# Reshaping a minibinder for an ascorbate-specific EIIA protein

A loop phenylalanine sits among histidines, leucines and charged residues on our target, the ascorbate-specific PTS system EIIA component of Lacticaseibacillus zeae. All structures and binding effects here come from computation rather than measurement.

Target sequence: MLGELVTPEMVQLTDRKMNWKEAIRFAAQPLKNFGFIESRYIDAMIEEVEQYGAFIHIGKGIAMPHARPEDGALKVGISILKVANPVLLLGQKEHAVTFFICLSAIDDTTHLKVLAELATFLSDEPSLNRLLAAKSKDEIISLLSRGGD

Starting 76-residue binder: MSKEAKELLKELLKLMKELAKKDPDNRGFIIFQIRDFAENFDLEAAKEKGEEYLKKGQTEEDVEEYADEVIELIEQ

Co-folded model of the target and the binder:
Amino acid sequence: MLGELVTPEMVQLTDRKMNWKEAIRFAAQPLKNFGFIESRYIDAMIEEVEQYGAFIHIGKGIAMPHARPEDGALKVGISILKVANPVLLLGQKEHAVTFFICLSAIDDTTHLKVLAELATFLSDEPSLNRLLAAKSKDEIISLLSRGGD
Amino acid sequence: MSKEAKELLKELLKLMKELAKKDPDNRGFIIFQIRDFAENFDLEAAKEKGEEYLKKGQTEEDVEEYADEVIELIEQ
């Protein structure tokens, strides 16, 4: 499932310097452009960070922005942004991230399946380290396709 | 909540407890995500408890306690 969701048009690498709001918008843009989410879904992602803090930081410099389906999720999708210049969530040094995995889920069962696959991938330290070191779209896609199995 | 969703959530919560052992930085995310599941499945008491955990120091034990509480609730 995970490998089918991560397509080349959904993966971005950039050396652009961004604050955390810009980074979330940049990371989520492919989902909006391809009709997976509405603009208000991105606003909801940002609002959740403002309300609850940097809890989208899932460790090792990876952030996973998402919002609730009713906030504008239209299709199940994932977009990925790797940044060369670390982004500080809420400007906080302890929440420096270089990897954004944006999740759009339209129902709870699909959401649980995607999260379970991601959790399995993230629990394998060699796979995680390879992902963090990845330098191309194809490498990122390949790593997530194998880990999703 | 369907039987399939209950089983998936239980297995995910077990994986999340294992993830919390590997990296202290993911414990806040895990608690936040469990709270989000509690909201999605109308487990209001569990949601409120999750908000209390988010105000604390998010220890491995906090993740284990919270995950186990939600597992018990969905088995009712």
């Amino acid at each position: 499932m995970l490998g089918e969701l991560v397509t080349p048009e959904m993966v971005q690498l950039t050396d652009r310097k961004m604050n955390w709001k810009e980074a979330i918008r940049f990371a989520a843009q492919p989902l909006k452009n391809f009709g997976f989410i509405e603009s208000r879904y991105i606003d909801a992602m940002i609002e959740e960070v403002e309300q609850y803090g940097a809890f989208i930081h899932i460790g090792k410099g990876i952030a996973m922005p998402h919002a609730r389906p009713e906030d504008g999720a239209l299709k199940v999708g994932i977009s990925i942004l790797k940044v060369a210049n670390p982004v500080l969530l809420l400007g906080q040094k302890e929440h420096a991230v270089t990897f954004f995995i944006c999740l759009s889920a339209i129902d709870d069962t699909t959401h649980l399946k995607v999260l379970a696959e991601l959790a399995t991938f993230l629990s394998d330290e060699p796979s995680l380290n390879r992902l963090l070191a990845a330098k191309s779209k194809d490498e990122i896609i390949s790593l997530l396709s194998r880990g999703g199995d | 909540m369907s039987k399939e969703a209950k089983e998936l959530l239980k297995e995910l919560l077990k994986l999340m407890k294992e993830l919390a052992k590997k990296d202290p930085d993911n414990r806040g995310f895990i608690i936040f995500q469990i709270r989000d599941f509690a909201e999605n499945f109308d487990l209001e008491a569990a949601k409120e408890k999750g908000e209390e955990y988010l105000k604390k120091g998010q220890t491995e034990e906090d993740v284990e306690e919270y995950a186990d509480e939600v597992i018990e609730l969905i088995e009712q």

Each candidate makes substitutions in the template, the best binder design so far.

## N to D at position 40, Q to F at 58

What do a new acid and ring bring? Predicted affinity rises, and this becomes the template. D40 turns a hydrogen bond with target R68 into a salt bridge, despite the target's acidic D108 nearby. Loop position 58, previously without steady contact, now meets target F55. Either could contribute.

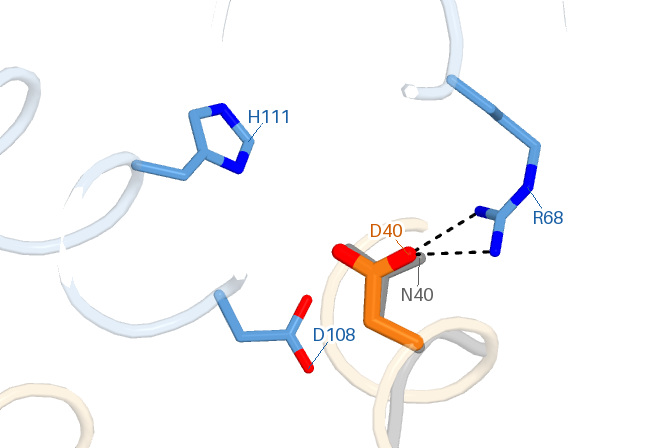
N to D at position 40 (old side chain gray, new orange) beside target R68, D108 and H111 (blue). These views use one predicted model apiece and draw its polar contacts as dashes; only those that persist from model to model count as bonds in the text.

## L to I at position 8, R to Y at 27, F to L at 29

How do these helical substitutions fare? A far weaker binder is expected, with no reliable placement on the target. In the template, L8 touches target L112 and K113, R27 has no steady partner, and F29 nestles against target F55, I58 and M64. Leucine may fill that hydrophobic patch poorly.

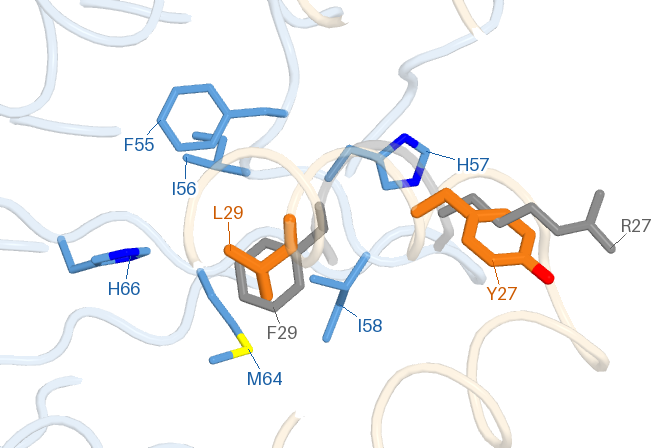
F to L at position 29 and R to Y at 27, with target F55, I58 and M64.

## S to A at position 2, F to Y at 32 and 58

Does redistributing hydroxyls matter? Predicted affinity hardly moves, so the template stays. Y32 keeps its ring contacts and adds a hydrogen bond to target E48, but Y58 leaves target F55. Position 2 loses only a glancing contact.

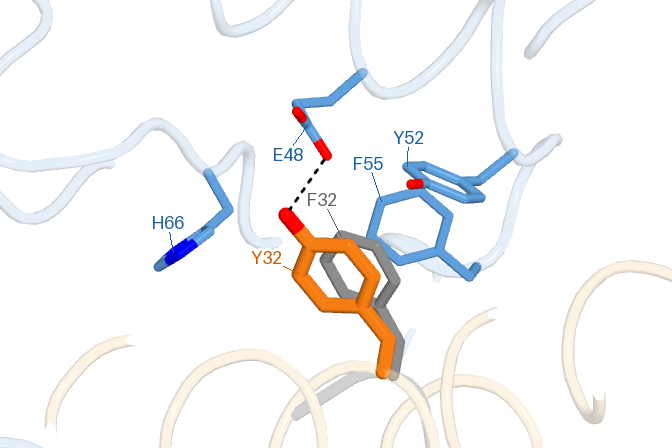
F to Y at position 32, with target E48, Y52, F55 and H66.

## F to L at position 29, F to N at 37

What if helix 2 loses two rings? The predicted effect is strongly negative, and no dependable complex emerges. Besides shrinking position 29, this candidate puts a polar amide where F37 meets target L112 and L115, probably a poor match for leucines.

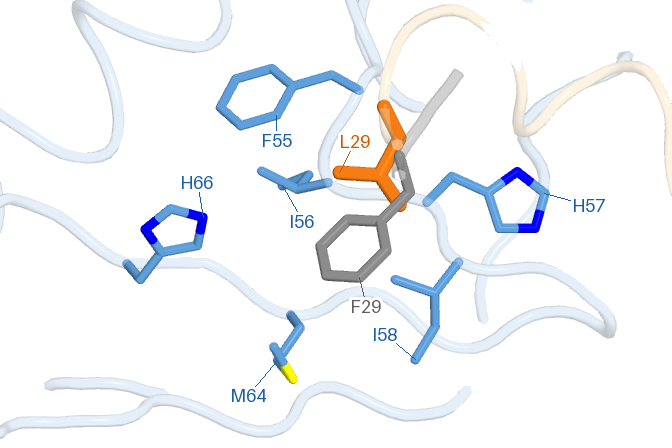
F to L at position 29, with target F55, I58 and M64.

## L to E at position 8, R to K at 35, D to N at 40

Does rearranging charges help or hurt? It is expected to hurt. E8 gives up leucine's packing against target L112, and binder E4 loses its salt bridge to target K113. N40 trades its salt bridge with target R68 for hydrogen bonds. Closer contact between K35 and target Y52 apparently cannot compensate.

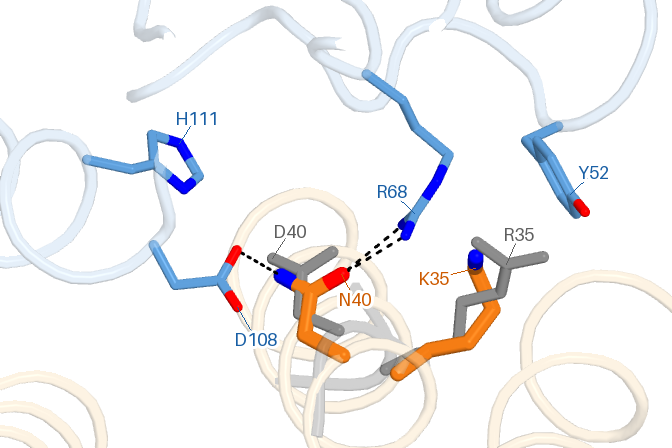
D to N at position 40 and R to K at 35, with target Y52, R68 and D108.

## D to S at position 23, F to L at 29

What comes of two smaller side chains? Predicted affinity falls sharply, leaving the binding geometry uncertain. D23 only grazes target K60 in the template, so suspicion falls on L29, shared by three heavy losses though never tested alone.

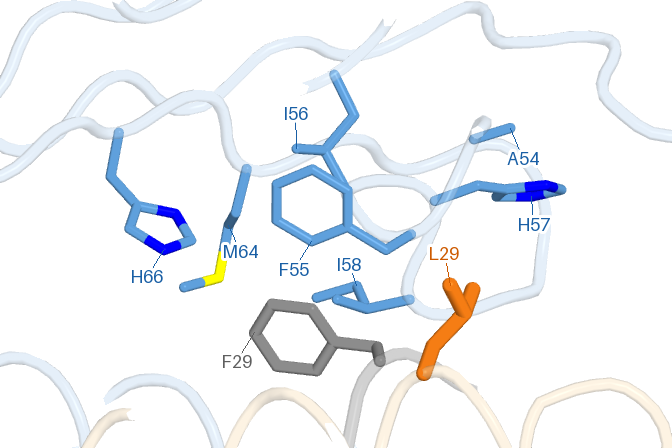
F to L at position 29, with target F55, I56, I58 and M64.

## N to S at position 26, E to K at 39, K to Y at 47

Where does this trio, including a charge reversal, lead? To an expected stronger binder, and a new template. Direct contacts do not explain it: K39 replaces a salt bridge to target R68 with like-charge proximity, S26 still skims target I58, and Y47 has no steady partner. The benefit may lie elsewhere, as binder D25, R35 and E51 gain contacts with target H57, E48 and Y52, respectively.

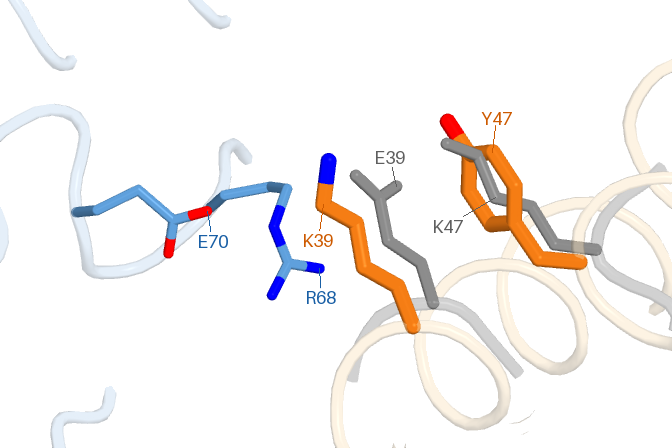
E to K at position 39 and K to Y at 47, with target R68 and E70.

## R to Y at position 35, D to Y at 40

How do tyrosines compare with charges in helix 2? They are expected to hurt greatly. Salt bridges to target E48 and R68 disappear, as does R35's hydrogen bond to target Y52. Y40 lies against target R68 and D108, seemingly a poor exchange for paired charges.

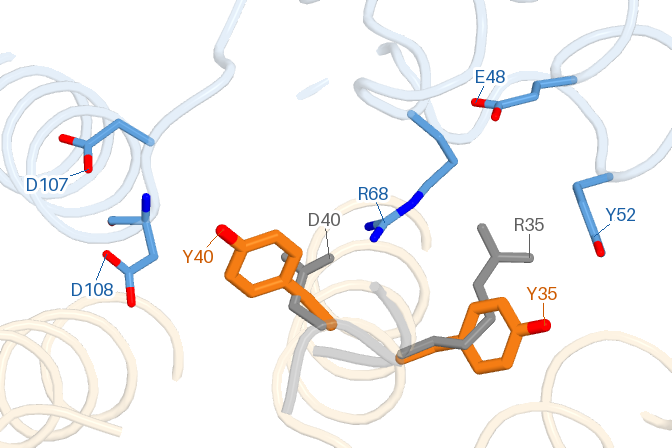
R to Y at position 35 and D to Y at 40, with target E48, Y52, R68 and D108.

## D to Y at position 23, Y to K at 53

What if a loop gains tyrosine while helix 3 loses one? The predicted effect is positive, and both substitutions are kept. Where D23 only brushes the surface, Y23 rests on target K60 and L128 and hydrogen-bonds to the backbone of target L122. Its longer reach probably matters most, since position 53 makes no steady contact either way.

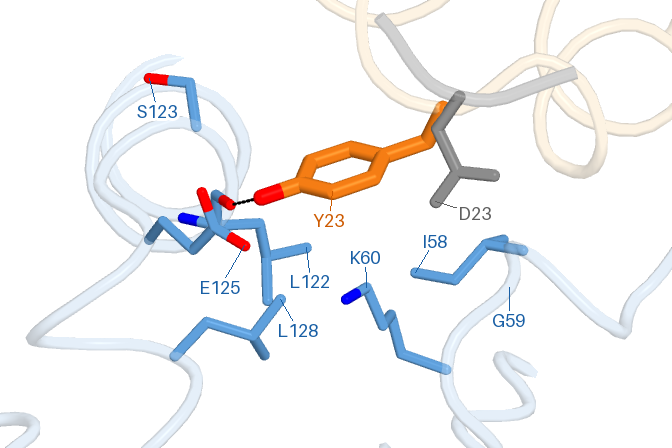
D to Y at position 23, with target K60, L122 and L128.

## A to Q at position 5, K to L at 22, L to I at 73

What follows from altering helices 1 and 4? Predicted affinity rises, and all three join the template. Q5 hydrogen-bonds to target T109, which alanine scarcely reaches, a plausible source of the gain. L22 maintains contact with target S123, while position 73 stays outside the interface.

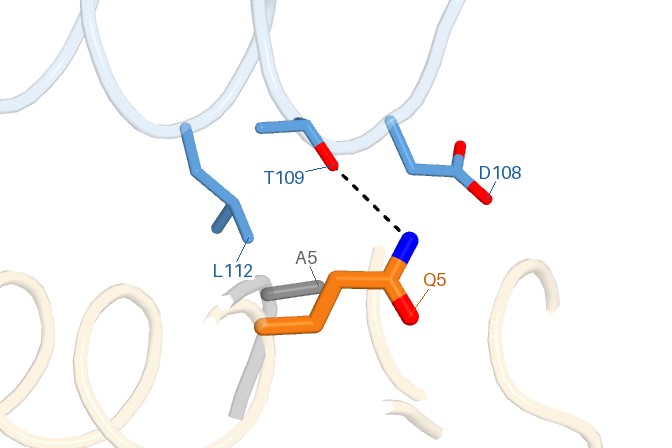
A to Q at position 5, with target D108, T109 and L112.

## E to D at position 4, D to S at 36

What does trimming two acidic residues do? This candidate is expected to be a much weaker binder. D4 keeps its charge but seems too short to bridge to target K113. S36 hydrogen-bonds to target R68, yet loses both the salt bridge there and the hydrogen bond to target H66.

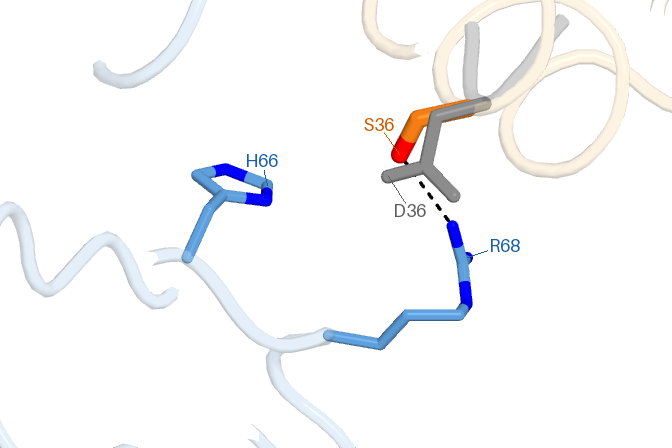
D to S at position 36, with target H66 and R68.

## F to Y at positions 29 and 37, R to W at 35

How does helix 2 take larger aromatics? The predicted effect is about neutral, and the template stands. Y29 preserves phenylalanine's contacts, suggesting that a ring is what counts there. Y37 hydrogen-bonds to target H111 while retaining the leucine contacts, and W35 swaps a hydrogen bond with target Y52 for packing.

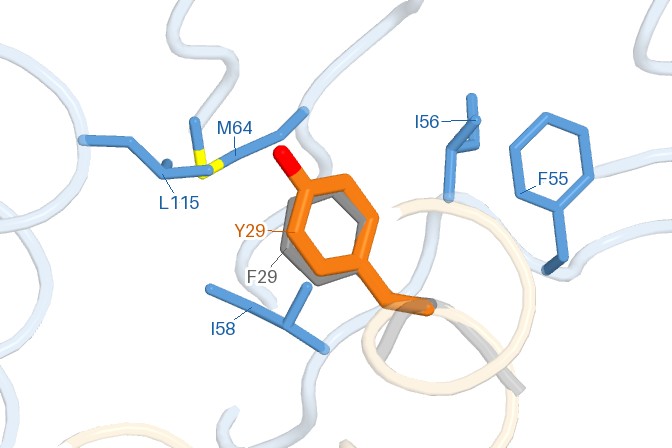
F to Y at position 29, with target F55, I58 and M64.

## F to V at position 32, Q to Y at 33, D to N at 40

What if a ring shifts along helix 2 and an acid turns neutral? Predicted affinity falls. The smaller V32 loses target E48 and Y52, and N40 forfeits the salt bridge to target R68. Y33 adds contact with target H66, apparently too little to offset these losses.

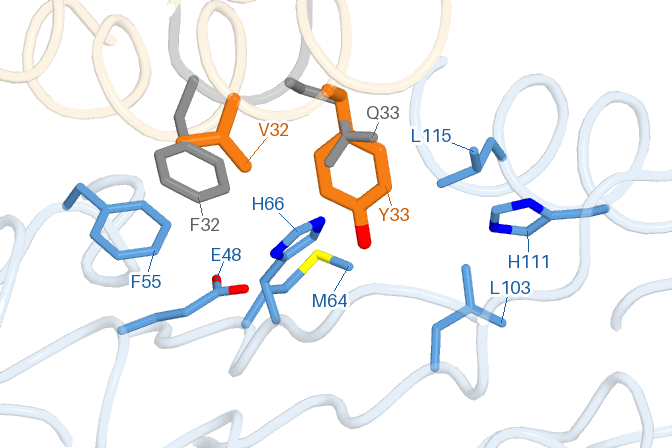
F to V at position 32 and Q to Y at 33, with target E48, F55, H66 and L115.

## G to A at position 28, F to Q at 58, E to K at 61

How do these scattered substitutions add up? They are expected to help, and are carried forward. A28's methyl group settles against target F55, which glycine hardly contacts, and may also steady helix 2. Positions 58 and 61 have no steady partners before or after.

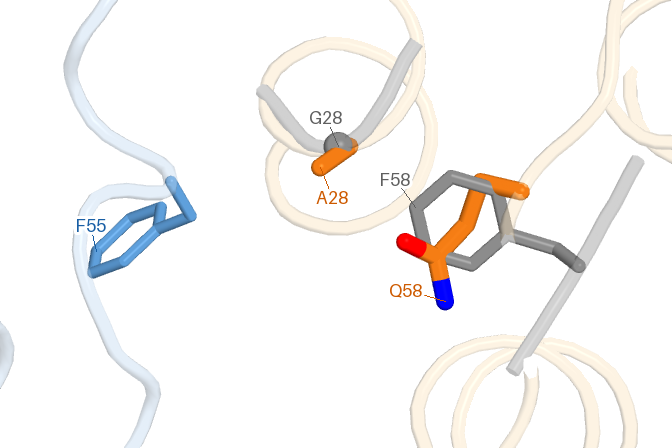
G to A at position 28 and F to Q at 58, with target F55.

## L to D at position 8, Y to Q at 23, F to R at 41

What does greater polarity bring? A steep fall in predicted affinity. D8 and R41 both lose target L112, while Q23 keeps target K60 but releases L122 and L128. A new salt bridge from R41 to target D108 seems unable to replace the hydrophobic packing.

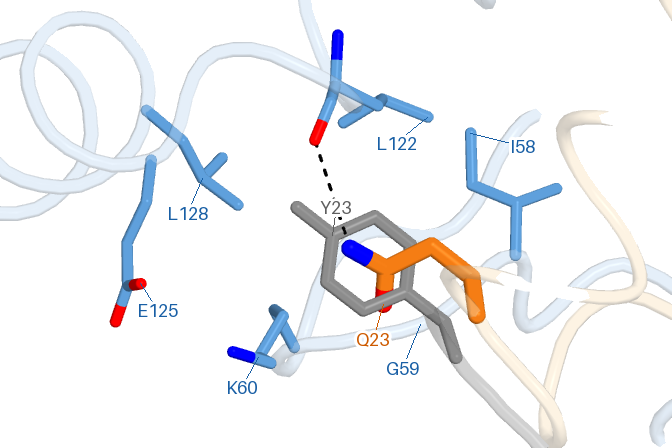
Y to Q at position 23, with target K60, L122 and L128.

## Y to D at position 23, K to E at 39 and 61

What happens when three original acids return? A weaker binder is expected. E39 regains its salt bridge to target R68, though near the target's acidic E70, and position 61 remains unengaged. D23 loses tyrosine's contacts with target L122 and L128, the likeliest cost.

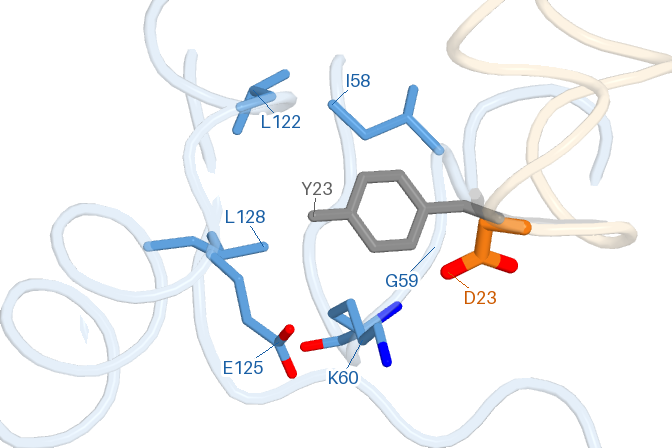
Y to D at position 23, with target G59, K60, L122 and L128.

## What this target wants

The best design is the template that introduces A28, Q58 and K61. It has a confidently modelled interface and is expected to be a far stronger binder than the start.

Final sequence: MSKEQKELLKELLKLMKELAKLYPDSRAFIIFQIRDFAKDFDLEAAYEKGEEKLKKGQTEKDVEEYADEVIEIIEQ

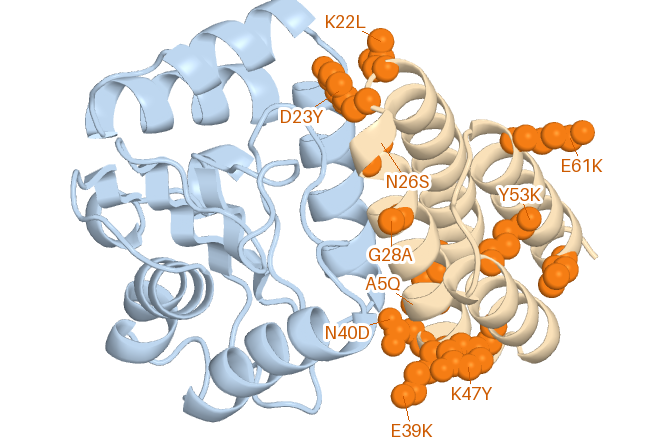
The final complex, with the target pale blue, the binder pale orange and changed side chains as orange spheres.

The predictions favor hydrophobic cover for the target helix spanning L112 to L122, supplied by binder leucines 8, 9, 12, 15 and 19, plus F37 and F41. They favor aromatics at binder positions 29 and 32 around target F55, and tyrosine at 23 reaching target L128. Binder Q5 and A28 may add useful contacts, although neither is tested alone.

Around this core, the favored designs pair binder E4 with target K113, binder D36 and D40 with target R68, and binder R35 with target Y52 or E48. A salt bridge from position 39 appears dispensable.

Since substitutions come in groups, individual blame remains an inference. Still, the predictions argue against leucine at binder position 29, acids at 8, removing the rings at 23, 32, 37 or 41, and breaking the salt bridges at 4, 36 or 40.